The starting design is a nanobody (VHH) modelled against a DinB family protein from Acidobacteriota. It lies across the target's helices, using framework residues as well as all three CDR loops. Every structure and binding effect described here comes from computation, and nothing has been measured.

Target sequence: MKHRVMTLAAISLVAVASGLSAHEPSVASQAGLRGEILAEIDAVEKKLLALAGAVPPEKFGWRPGEGVRSVSEVYMHVAGGNYMIPTFIGIKPPEGIDRGMEKSVTEKGKVVAALKQSFDHLRKAVRDTPDADWDSKVKLFGRIDSSKRGVFLLLLNHAHEHLGQSIAYARSNGVAPPWSEGPEPPKPAAKPGS

Starting nanobody: QVQLVESGGGLVQAGGSLRLSCAASGSISGVIFMGWYRQAPGKQRELVAAIINEGDLYYADSVKGRFTLSRDNAKNTVYLQMNSLKPEDTAVYYCNVLKETDYWGQGTQVTVSS

This is the structural model for those sequences.
């Protein structure tokens, strides 16, 4: 009886070891990571586009203070990052994209279109980078040691940090994020009587 | 899931008109973005016209004043009326709807002869 228990335990250990051998280096982490990054890109784009679409056109020039980006400049800054940062991994922006667009493109329809097209560019960059290249070393901004994977993570983080900024901008203008089912945006504070 | 079927493409002489239709298999109500892209041979796909969040419109400068985007929510259909067509408008036109993800049609060929 006890010898049979040890045999069963050995079988269980082999099965557990086979399950623990599921640290499958052959499953390219880049392939799974590519899918995860693409899903996250889709999610942040959807939120940015929904939010930009909800902001009234007349608010695209609004800024919270002097020296701070306007609504349009923040969205165009995200688009600019999606176009220009991949140049550090050898991926050129489409023809007609220039760095002045952050300040010169201010009309809502053009801003939303530019933003969407910039995410198309980012997704193509992620899809087209071969698995073998994801760990390839790059000099980001000419001086920061990184990898192609690190550039894609930077672009994802960049979009999310400006999503946070854009949510605050929208709420400051009485616009709730469309994906929230929260209450009507707070009414602006009444002027104090003096 | 949403399926998109384009129709209305074809061959037309310069100066002529075509109306593209994009029929969706599901509701296009409440979508973030819907519109038309085009891709000419050897060129990158470009956004031509879009409806943003139920009301705001975009037109590429090359088509502004000649193309009109509209929708029929009862039929779940988006239309692109293309007037004063030029040979430069020759491309495959793709319908795109962004809902929970991007949905794309199969494309419809538009050829404008000089």
């Amino acid at each position: 009886m006890k010898h049979r228990v040890m045999t069963l335990a050995a079988i269980s250990l082999v099965a557990v070891a086979s399950g623990l051998s599921a640290h499958e280096p052959s499953v390219a982490s880049q392939a799974g990571l590519r899918g995860e990054i693409l899903a996250e890109i889709d999610a942040v784009e959807k939120k940015l586009l929904a939010l930009a679409g909800a902001v009234p056109p007349e608010k695209f020039g609004w800024r919270p203070g002097e020296g701070v980006r306007s609504v349009s400049e923040v969205y165009m800054h995200v688009a600019g990052g999606n176009y220009m940062i991949p140049t550090f991994i050898g991926i050129k922006p489409p023809e007609g994209i220039d760095r002045g667009m952050e300040k010169s493109v201010t009309e809502k329809g053009k801003v939303v279109a530019a933003l969407k097209q910039s995410f198309d560019h980012l997704r193509k960059a992620v899809r087209d980078t071969p698995d073998a290249d994801w760990d390839s070393k790059v000099k980001l901004f000419g001086r920061i040691d990184s990898s192609k994977r690190g550039v894609f993570l930077l672009l994802l983080n960049h979009a999310h940090e400006h999503l946070g900024q854009s949510i605050a901008y929208a709420r400051s203008n009485g616009v709730a994020p469309p994906w929230s089912e929260g209450p009507e945006p707070p009414k602006p504070a009444a002027k104090p009587g003096s | 899931q949403v399926q998109l079927v384009e129709s209305g493409g074809g061959l037309v002489q310069a100066g002529g008109s075509l109306r593209l239709s994009c029929a969706a298999s599901g509701s296009i109500s409440g979508v973030i973005f819907m519109g038309w892209y085009r891709q000419a041979p050897g060129k990158q796909r470009e956004l031509v016209a879009a409806i943003i969040n139920e009301g705001d419109l975009y037109y590429a400068d090359s088509v502004k004043g000649r193309f009109t985007l509209s929708r029929d929510n009862a039929k779940n259909t988006v239309y692109l009326q293309m007037n004063s067509l030029k040979p430069e408008d020759t491309a495959v036109y793709y319908c795109n709807v962004l809902k929970e993800t991007d949905y794309w049609g199969q494309g419809t060929q538009v050829t404008v002869s000089s």

Numbering runs sequentially along each chain rather than following an antibody scheme. Ile32 in CDR1 rests on the target's Lys46, Leu49 and Ala50. In CDR2, Ile52, Asp56 and Tyr58 cover the target's stretch from Lys108 to Ala113. Target Lys116 is surrounded by the binder's Phe33, Tyr37, Asn96, Leu98 and Asp102. From the framework, Leu47 sits against target Ala113 and Gln117, and Asp61 forms a salt bridge with target Lys110. Each mutant is built on the template, meaning the best design so far, and compared with it. All mutations are in the binder.

The first mutant combines F33L, D56E and N96P and ranks far lower than the starting design. In the template, Phe33 leans on target Lys116, Asn96 hydrogen-bonds to that lysine, and Asp56 pairs with target Lys108. The mutant has no reliable pose, so its contacts are unknown. Glutamate keeps the charge at position 56, whereas proline removes a hydrogen-bonding amide and constrains the backbone, but the three effects cannot be separated.

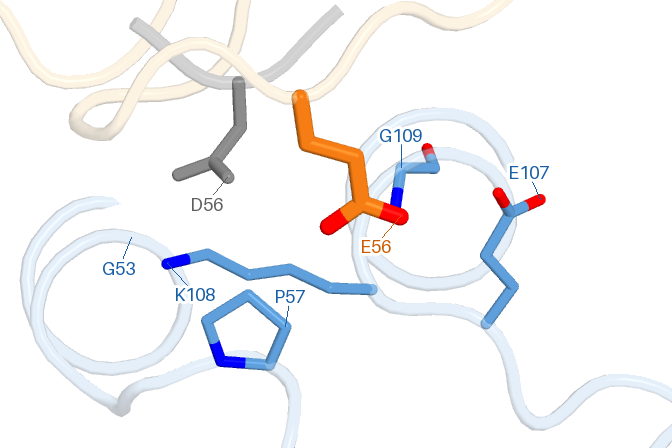
D56E with target Gly53, Pro57, Glu107, Lys108 and Gly109; in close-ups the old side chain is gray, the new one orange and the target's residues blue. Throughout, dashed lines are the polar contacts of just the one model drawn; only those that persist from model to model count as bonds in the text.

E100K, in CDR3, is predicted to weaken binding greatly. The binder's Glu100 only grazes target Lys46, yet with lysine in its place the nanobody cannot be positioned with confidence. Repulsion between the two lysines is a plausible cause, although so light a contact does not fully explain so large an effect.

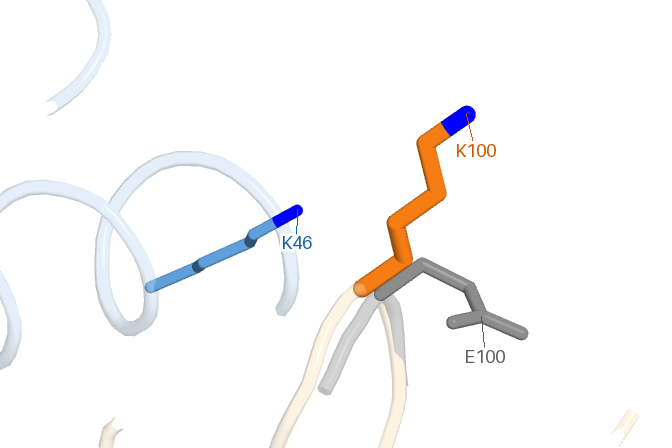
E100K overlaid on the template's pose, with target Lys46.

Together, L57A, L98F and D102R make a much poorer predicted binder. The template's Leu57 brushes target Gly109, and its Leu98 lies against target Lys116. Its Asp102 forms salt bridges with target Lys116 and Arg123, while also sitting near the target's acidic Glu45 and Asp120. Arginine could turn those salt bridges into repulsions, but with no dependable model of the mutant, either leucine replacement could also be responsible.

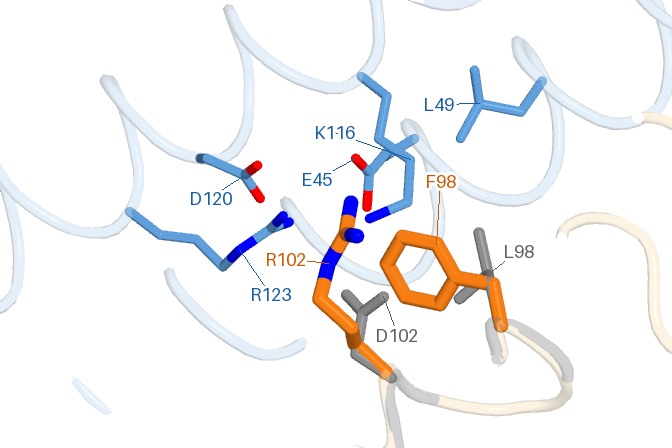
D102R and L98F overlaid on the template's pose, with target Glu45, Leu49, Lys116, Asp120 and Arg123.

The K99W mutant ranks lower. Lys99 in CDR3 has only a marginal contact with target Lys46. The tryptophan instead meets the target's C-terminal tail, hydrogen-bonding to the backbone of Pro186 and lying against Lys187 and Pro188. The pose shifts, and the binder's Val2 also reaches target Pro188. New contacts need not mean a better design: these may come at the cost of a less favorable seat on the helices.

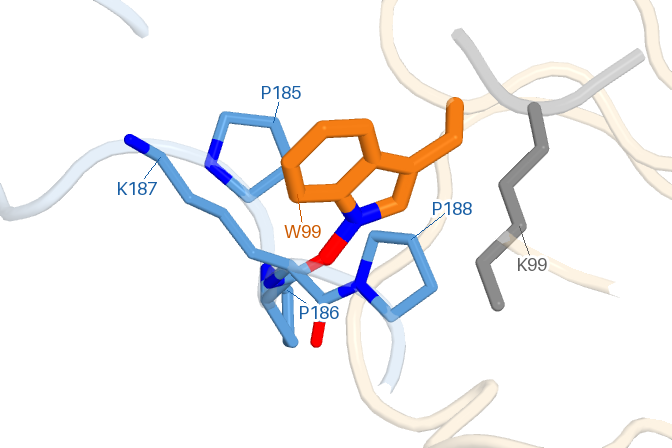
K99W with target Pro185, Pro186, Lys187 and Pro188.

With N96S, L98I and T101S, predicted binding weakens sharply. The binder's Asn96 and Leu98 both engage target Lys116 in the template, while its Thr101 hardly reaches target Asp42. No trustworthy pose emerges for the mutant. Each mutation looks mild, but serine may be too short to keep the hydrogen bond from position 96, and isoleucine branches closer to the backbone than leucine, which may spoil the fit.

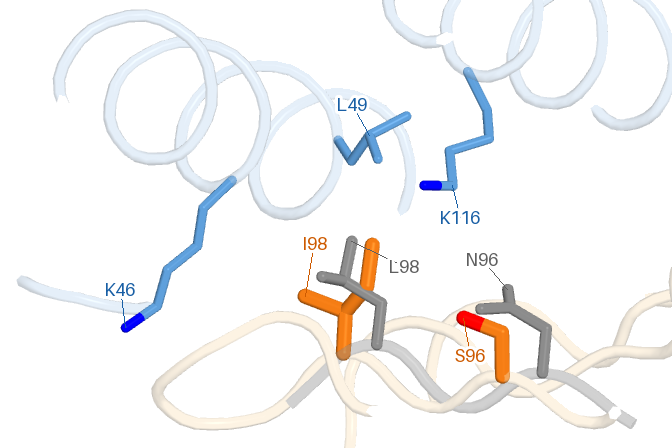
L98I and N96S with target Lys46, Leu49 and Lys116.

A mutant carrying I32Y, N53V and T101K ranks far below the template, and its placement is uncertain. Tyrosine puts a large ring where the binder's Ile32 meets target Lys46, Leu49 and Ala50. Valine lacks the amide with which the binder's Asn53 hydrogen-bonds to the backbone of target Gly53, and lysine adds a positive charge to CDR3. Crowding against the helix is one possible explanation among several.

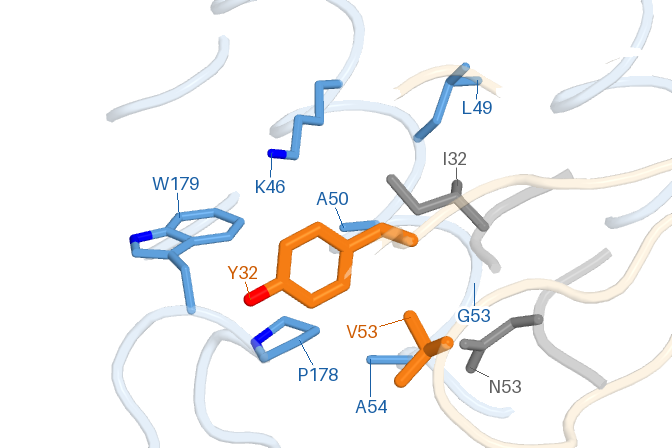
I32Y and N53V with target Lys46, Leu49, Ala50, Gly53, Ala54, Pro178 and Trp179.

F33G alone gives a far poorer predicted binder. Phe33 in CDR1 presses against target Lys116, whose long hydrocarbon stem and charged tip both make good partners for an aromatic ring. Glycine removes the side chain entirely, and no convincing complex is found. The ring therefore seems important, whether for covering the lysine, supporting the binder's own structure, or both.

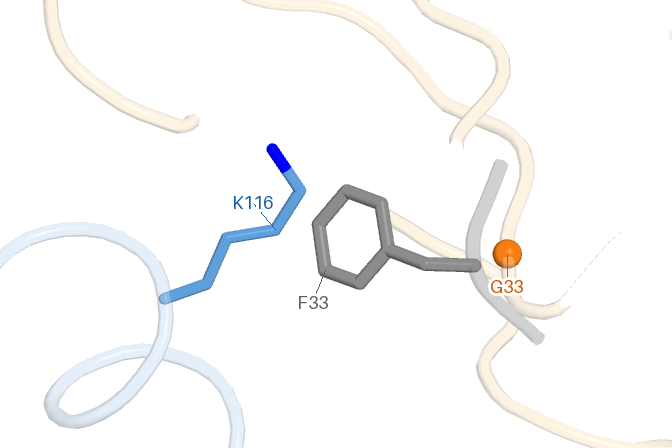
F33G overlaid on the template's pose, with target Lys116.

Y58Q is predicted to weaken binding. Tyr58 in CDR2 spreads over target Gly109, Lys110 and Ala113, whereas glutamine touches target Gly109 and Val112 and hydrogen-bonds to the glycine's backbone. The nanobody shifts: its Asn53 moves from target Gly53 to Ala50, its Phe33 reaches target Leu49, and its Asp56 no longer packs against target Lys108. Glycine and alanine leave a flat patch on a helix, and a broad ring probably covers it better than a flexible polar chain does.

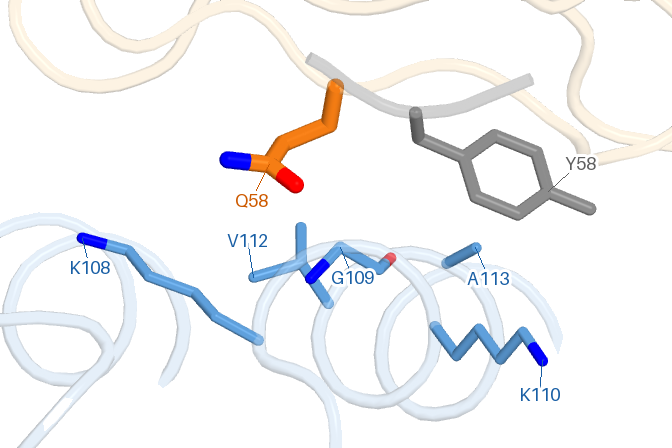
Y58Q with target Lys108, Gly109, Lys110, Val112 and Ala113.

The combination of E54G, E100D and T101S ranks higher and becomes the new template. The binder's position 54 has no lasting contact with the target before or after, and Ser101 gives up the threonine's faint touch on target Asp42. Asp100 now hydrogen-bonds through its own backbone to target Lys46, while the binder's Asn53 loses its hydrogen bond to target Gly53. This exchange does not clearly explain the gain, and no single mutation can be credited.

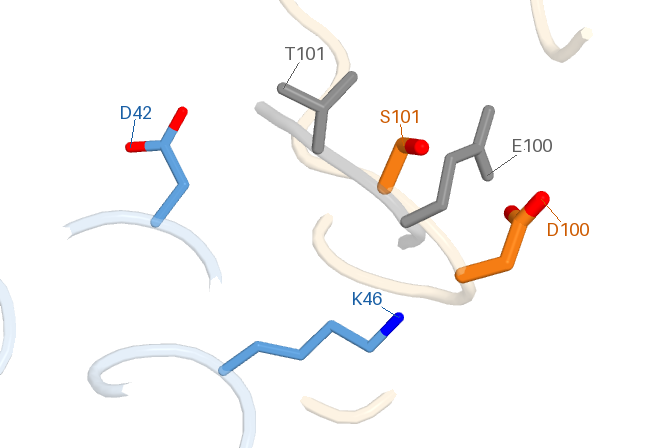
E100D and T101S with target Asp42 and Lys46.

On this template, L57G yields a poorer predicted binder. The binder's Leu57 only skims target Gly109, and glycine makes no stable contact. Other changes appear in CDR3, where Leu98 gains target Glu45 and Lys46, Asp102 settles against target Arg123, and Asp100 loses its backbone hydrogen bond. Leucine may help hold CDR2 in shape, a role that flexible glycine would fill poorly.

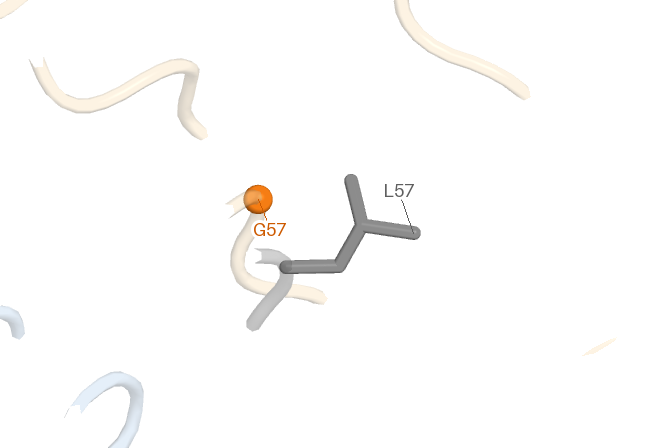
L57G, with no target residue near enough to be drawn.

Introducing N53K, Y58L and N96E sends the design far lower in rank. In the template, Asn53 touches target Gly53, Tyr58 covers the patch around target Gly109, and Asn96 hydrogen-bonds to target Lys116. The mutant cannot be placed reliably. Glutamate beside a lysine might look attractive, but enclosing a charge in an interface can be costly, and losing the tyrosine ring or lengthening residue 53 could matter as much.

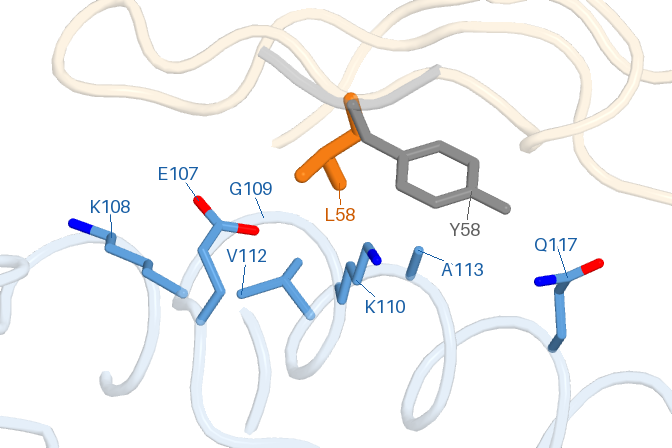
Y58L overlaid on the template's pose, with target Glu107, Lys108, Gly109, Lys110, Val112, Ala113 and Gln117.

D100E leaves predicted binding essentially unchanged, and the template keeps Asp100. The restored glutamate makes the same backbone hydrogen bond to target Lys46, so either acidic side chain seems to serve. Reverting a mutation helps untangle a combination: the earlier gain probably owes more to E54G, T101S or both than to E100D.

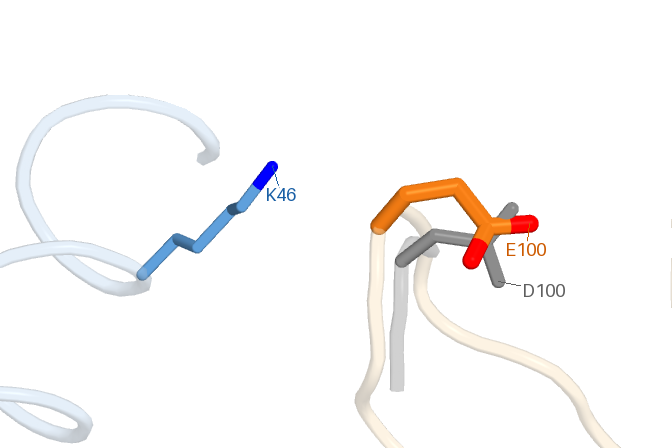
D100E with target Lys46.

The mutant with N53D, D56N and D100L is a much poorer predicted binder, without a credible pose. It adds a negative charge beside target Gly53, neutralizes the salt-bridge partner of target Lys108, and puts a hydrophobic side chain near target Lys46. Like E100K, it removes the acid at the binder's position 100, which fits a preference for negative charge there without isolating it.

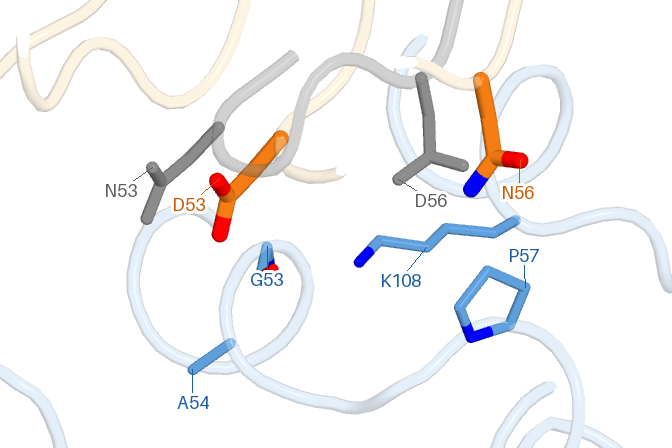
N53D and D56N with target Gly53, Ala54, Pro57 and Lys108.

I32L ranks lower than the template. At this stage the binder's Ile32 rests on target Leu49 and Ala50. Leucine keeps the alanine contact but trades target Leu49 for Lys46. Since the two side chains are the same size, shape is the likely cause: moving the branch outward appears to cost a useful hydrophobic contact.

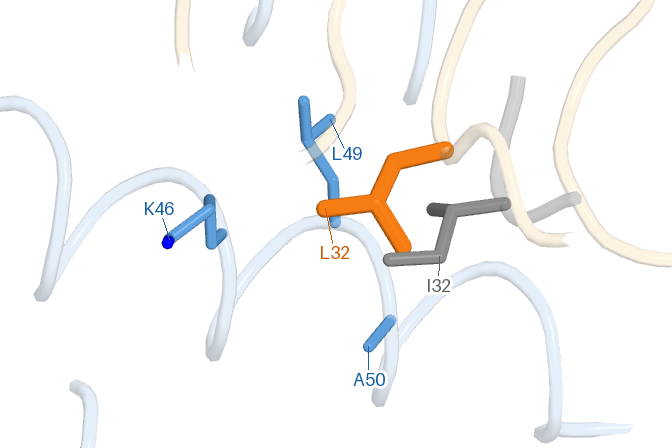
I32L with target Lys46, Leu49 and Ala50.

I32V is predicted to strengthen binding, and it is carried forward. Valine retains target Leu49 and Ala50 and also touches target Lys46. Elsewhere in the binder, Leu98 gains target Glu45 and Asp102 packs against target Arg123, while Asn53 leaves target Gly53 and Asp100 loses its backbone hydrogen bond. Valine and isoleucine both branch at the beta carbon, unlike leucine. That shape may suit this helix surface, with the smaller valine fitting more easily.

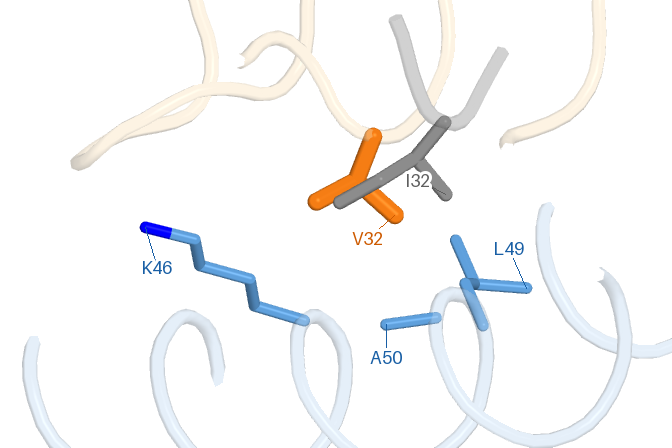
I32V with target Lys46, Leu49 and Ala50.

Combining V32M, F33M and Y58R weakens predicted binding severely. In the template, Val32 and Phe33 share target Leu49, the phenylalanine also covers target Lys116, and Tyr58 lies on target Gly109, Lys110 and Ala113. The mutant's contacts cannot be assigned with confidence. Flexible chains replace three fairly rigid ones, and arginine brings positive charge toward target Lys108 and Lys110, so both shape and charge may contribute.

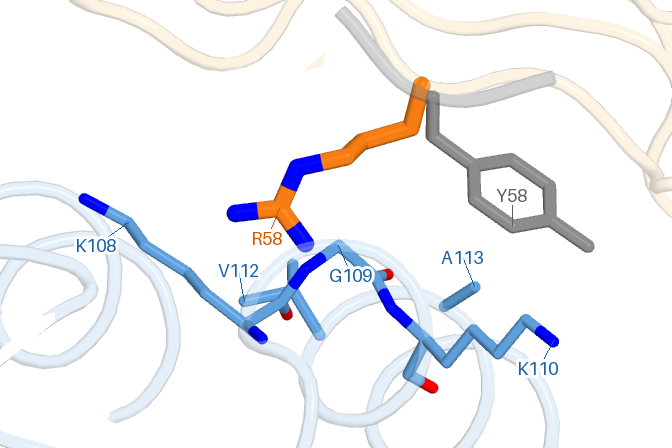
Y58R overlaid on the template's pose, with target Lys108, Gly109, Lys110, Val112 and Ala113.

G55K makes a better predicted binder and joins the template. Neither glycine nor lysine at this CDR2 position holds a steady contact with the target. The binder's Leu98 gains target Lys46, and its Tyr58 loses target Lys110. These changes offer no clear explanation, and the effect may be indirect, through loop shape or overall charge.

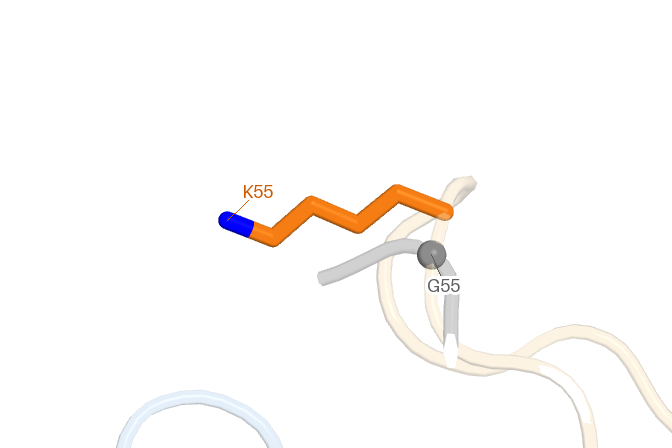
G55K, with no target residue near enough to be drawn.

That mutant is the best design overall. It carries I32V, E54G, G55K, E100D and T101S, ranks far higher than the starting nanobody, and has a confidently predicted interface.

Final nanobody: QVQLVESGGGLVQAGGSLRLSCAASGSISGVVFMGWYRQAPGKQRELVAAIINGKDLYYADSVKGRFTLSRDNAKNTVYLQMNSLKPEDTAVYYCNVLKDSDYWGQGTQVTVSS

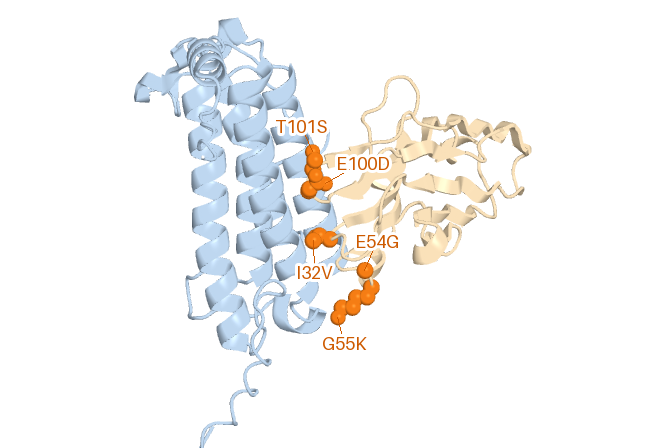
The final complex, with the target pale blue, the binder pale orange and the side chains that differ from the start as orange spheres.

Against this target, the predictions favor a binder that surrounds target Lys116 with an aromatic ring at position 33 and hydrogen-bonding partners at Tyr37 and Asn96. They favor a small, beta-branched residue at position 32 for target Leu49 and Ala50, and tyrosine at position 58 over target Gly109 and Ala113. Single mutations support the choices at 32, 33 and 58, while the case for the binder's Asn96 rests on its contact and on combined mutations.

Similarly indirect evidence supports keeping the binder's Asn53, which ends up hydrogen-bonded to the backbone of target Ala50, its Leu98 against target Glu45 and Lys46, and its Asp102 paired with target Arg123. The framework also carries part of the modelled interface, although no mutant tests it: Tyr37 bonds to target Asp120 as well as Lys116, Gln44 touches target Pro94, Leu47 meets target Ala113 and Gln117, and Asp61 pairs with target Lys110.

At the binder's margins, the predictions favor either acid at position 100, lysine at 55, and Gly54 with Ser101, whose separate effects are unknown. They disfavor glycine at 33 or 57, leucine at 32, glutamine at 58, tryptophan at 99 and lysine at 100. Every mutant that replaces several firm contact residues at once ranks far lower, so the route they favor is to preserve the central contacts, adjust the packing in small steps, and vary the loop positions nearby.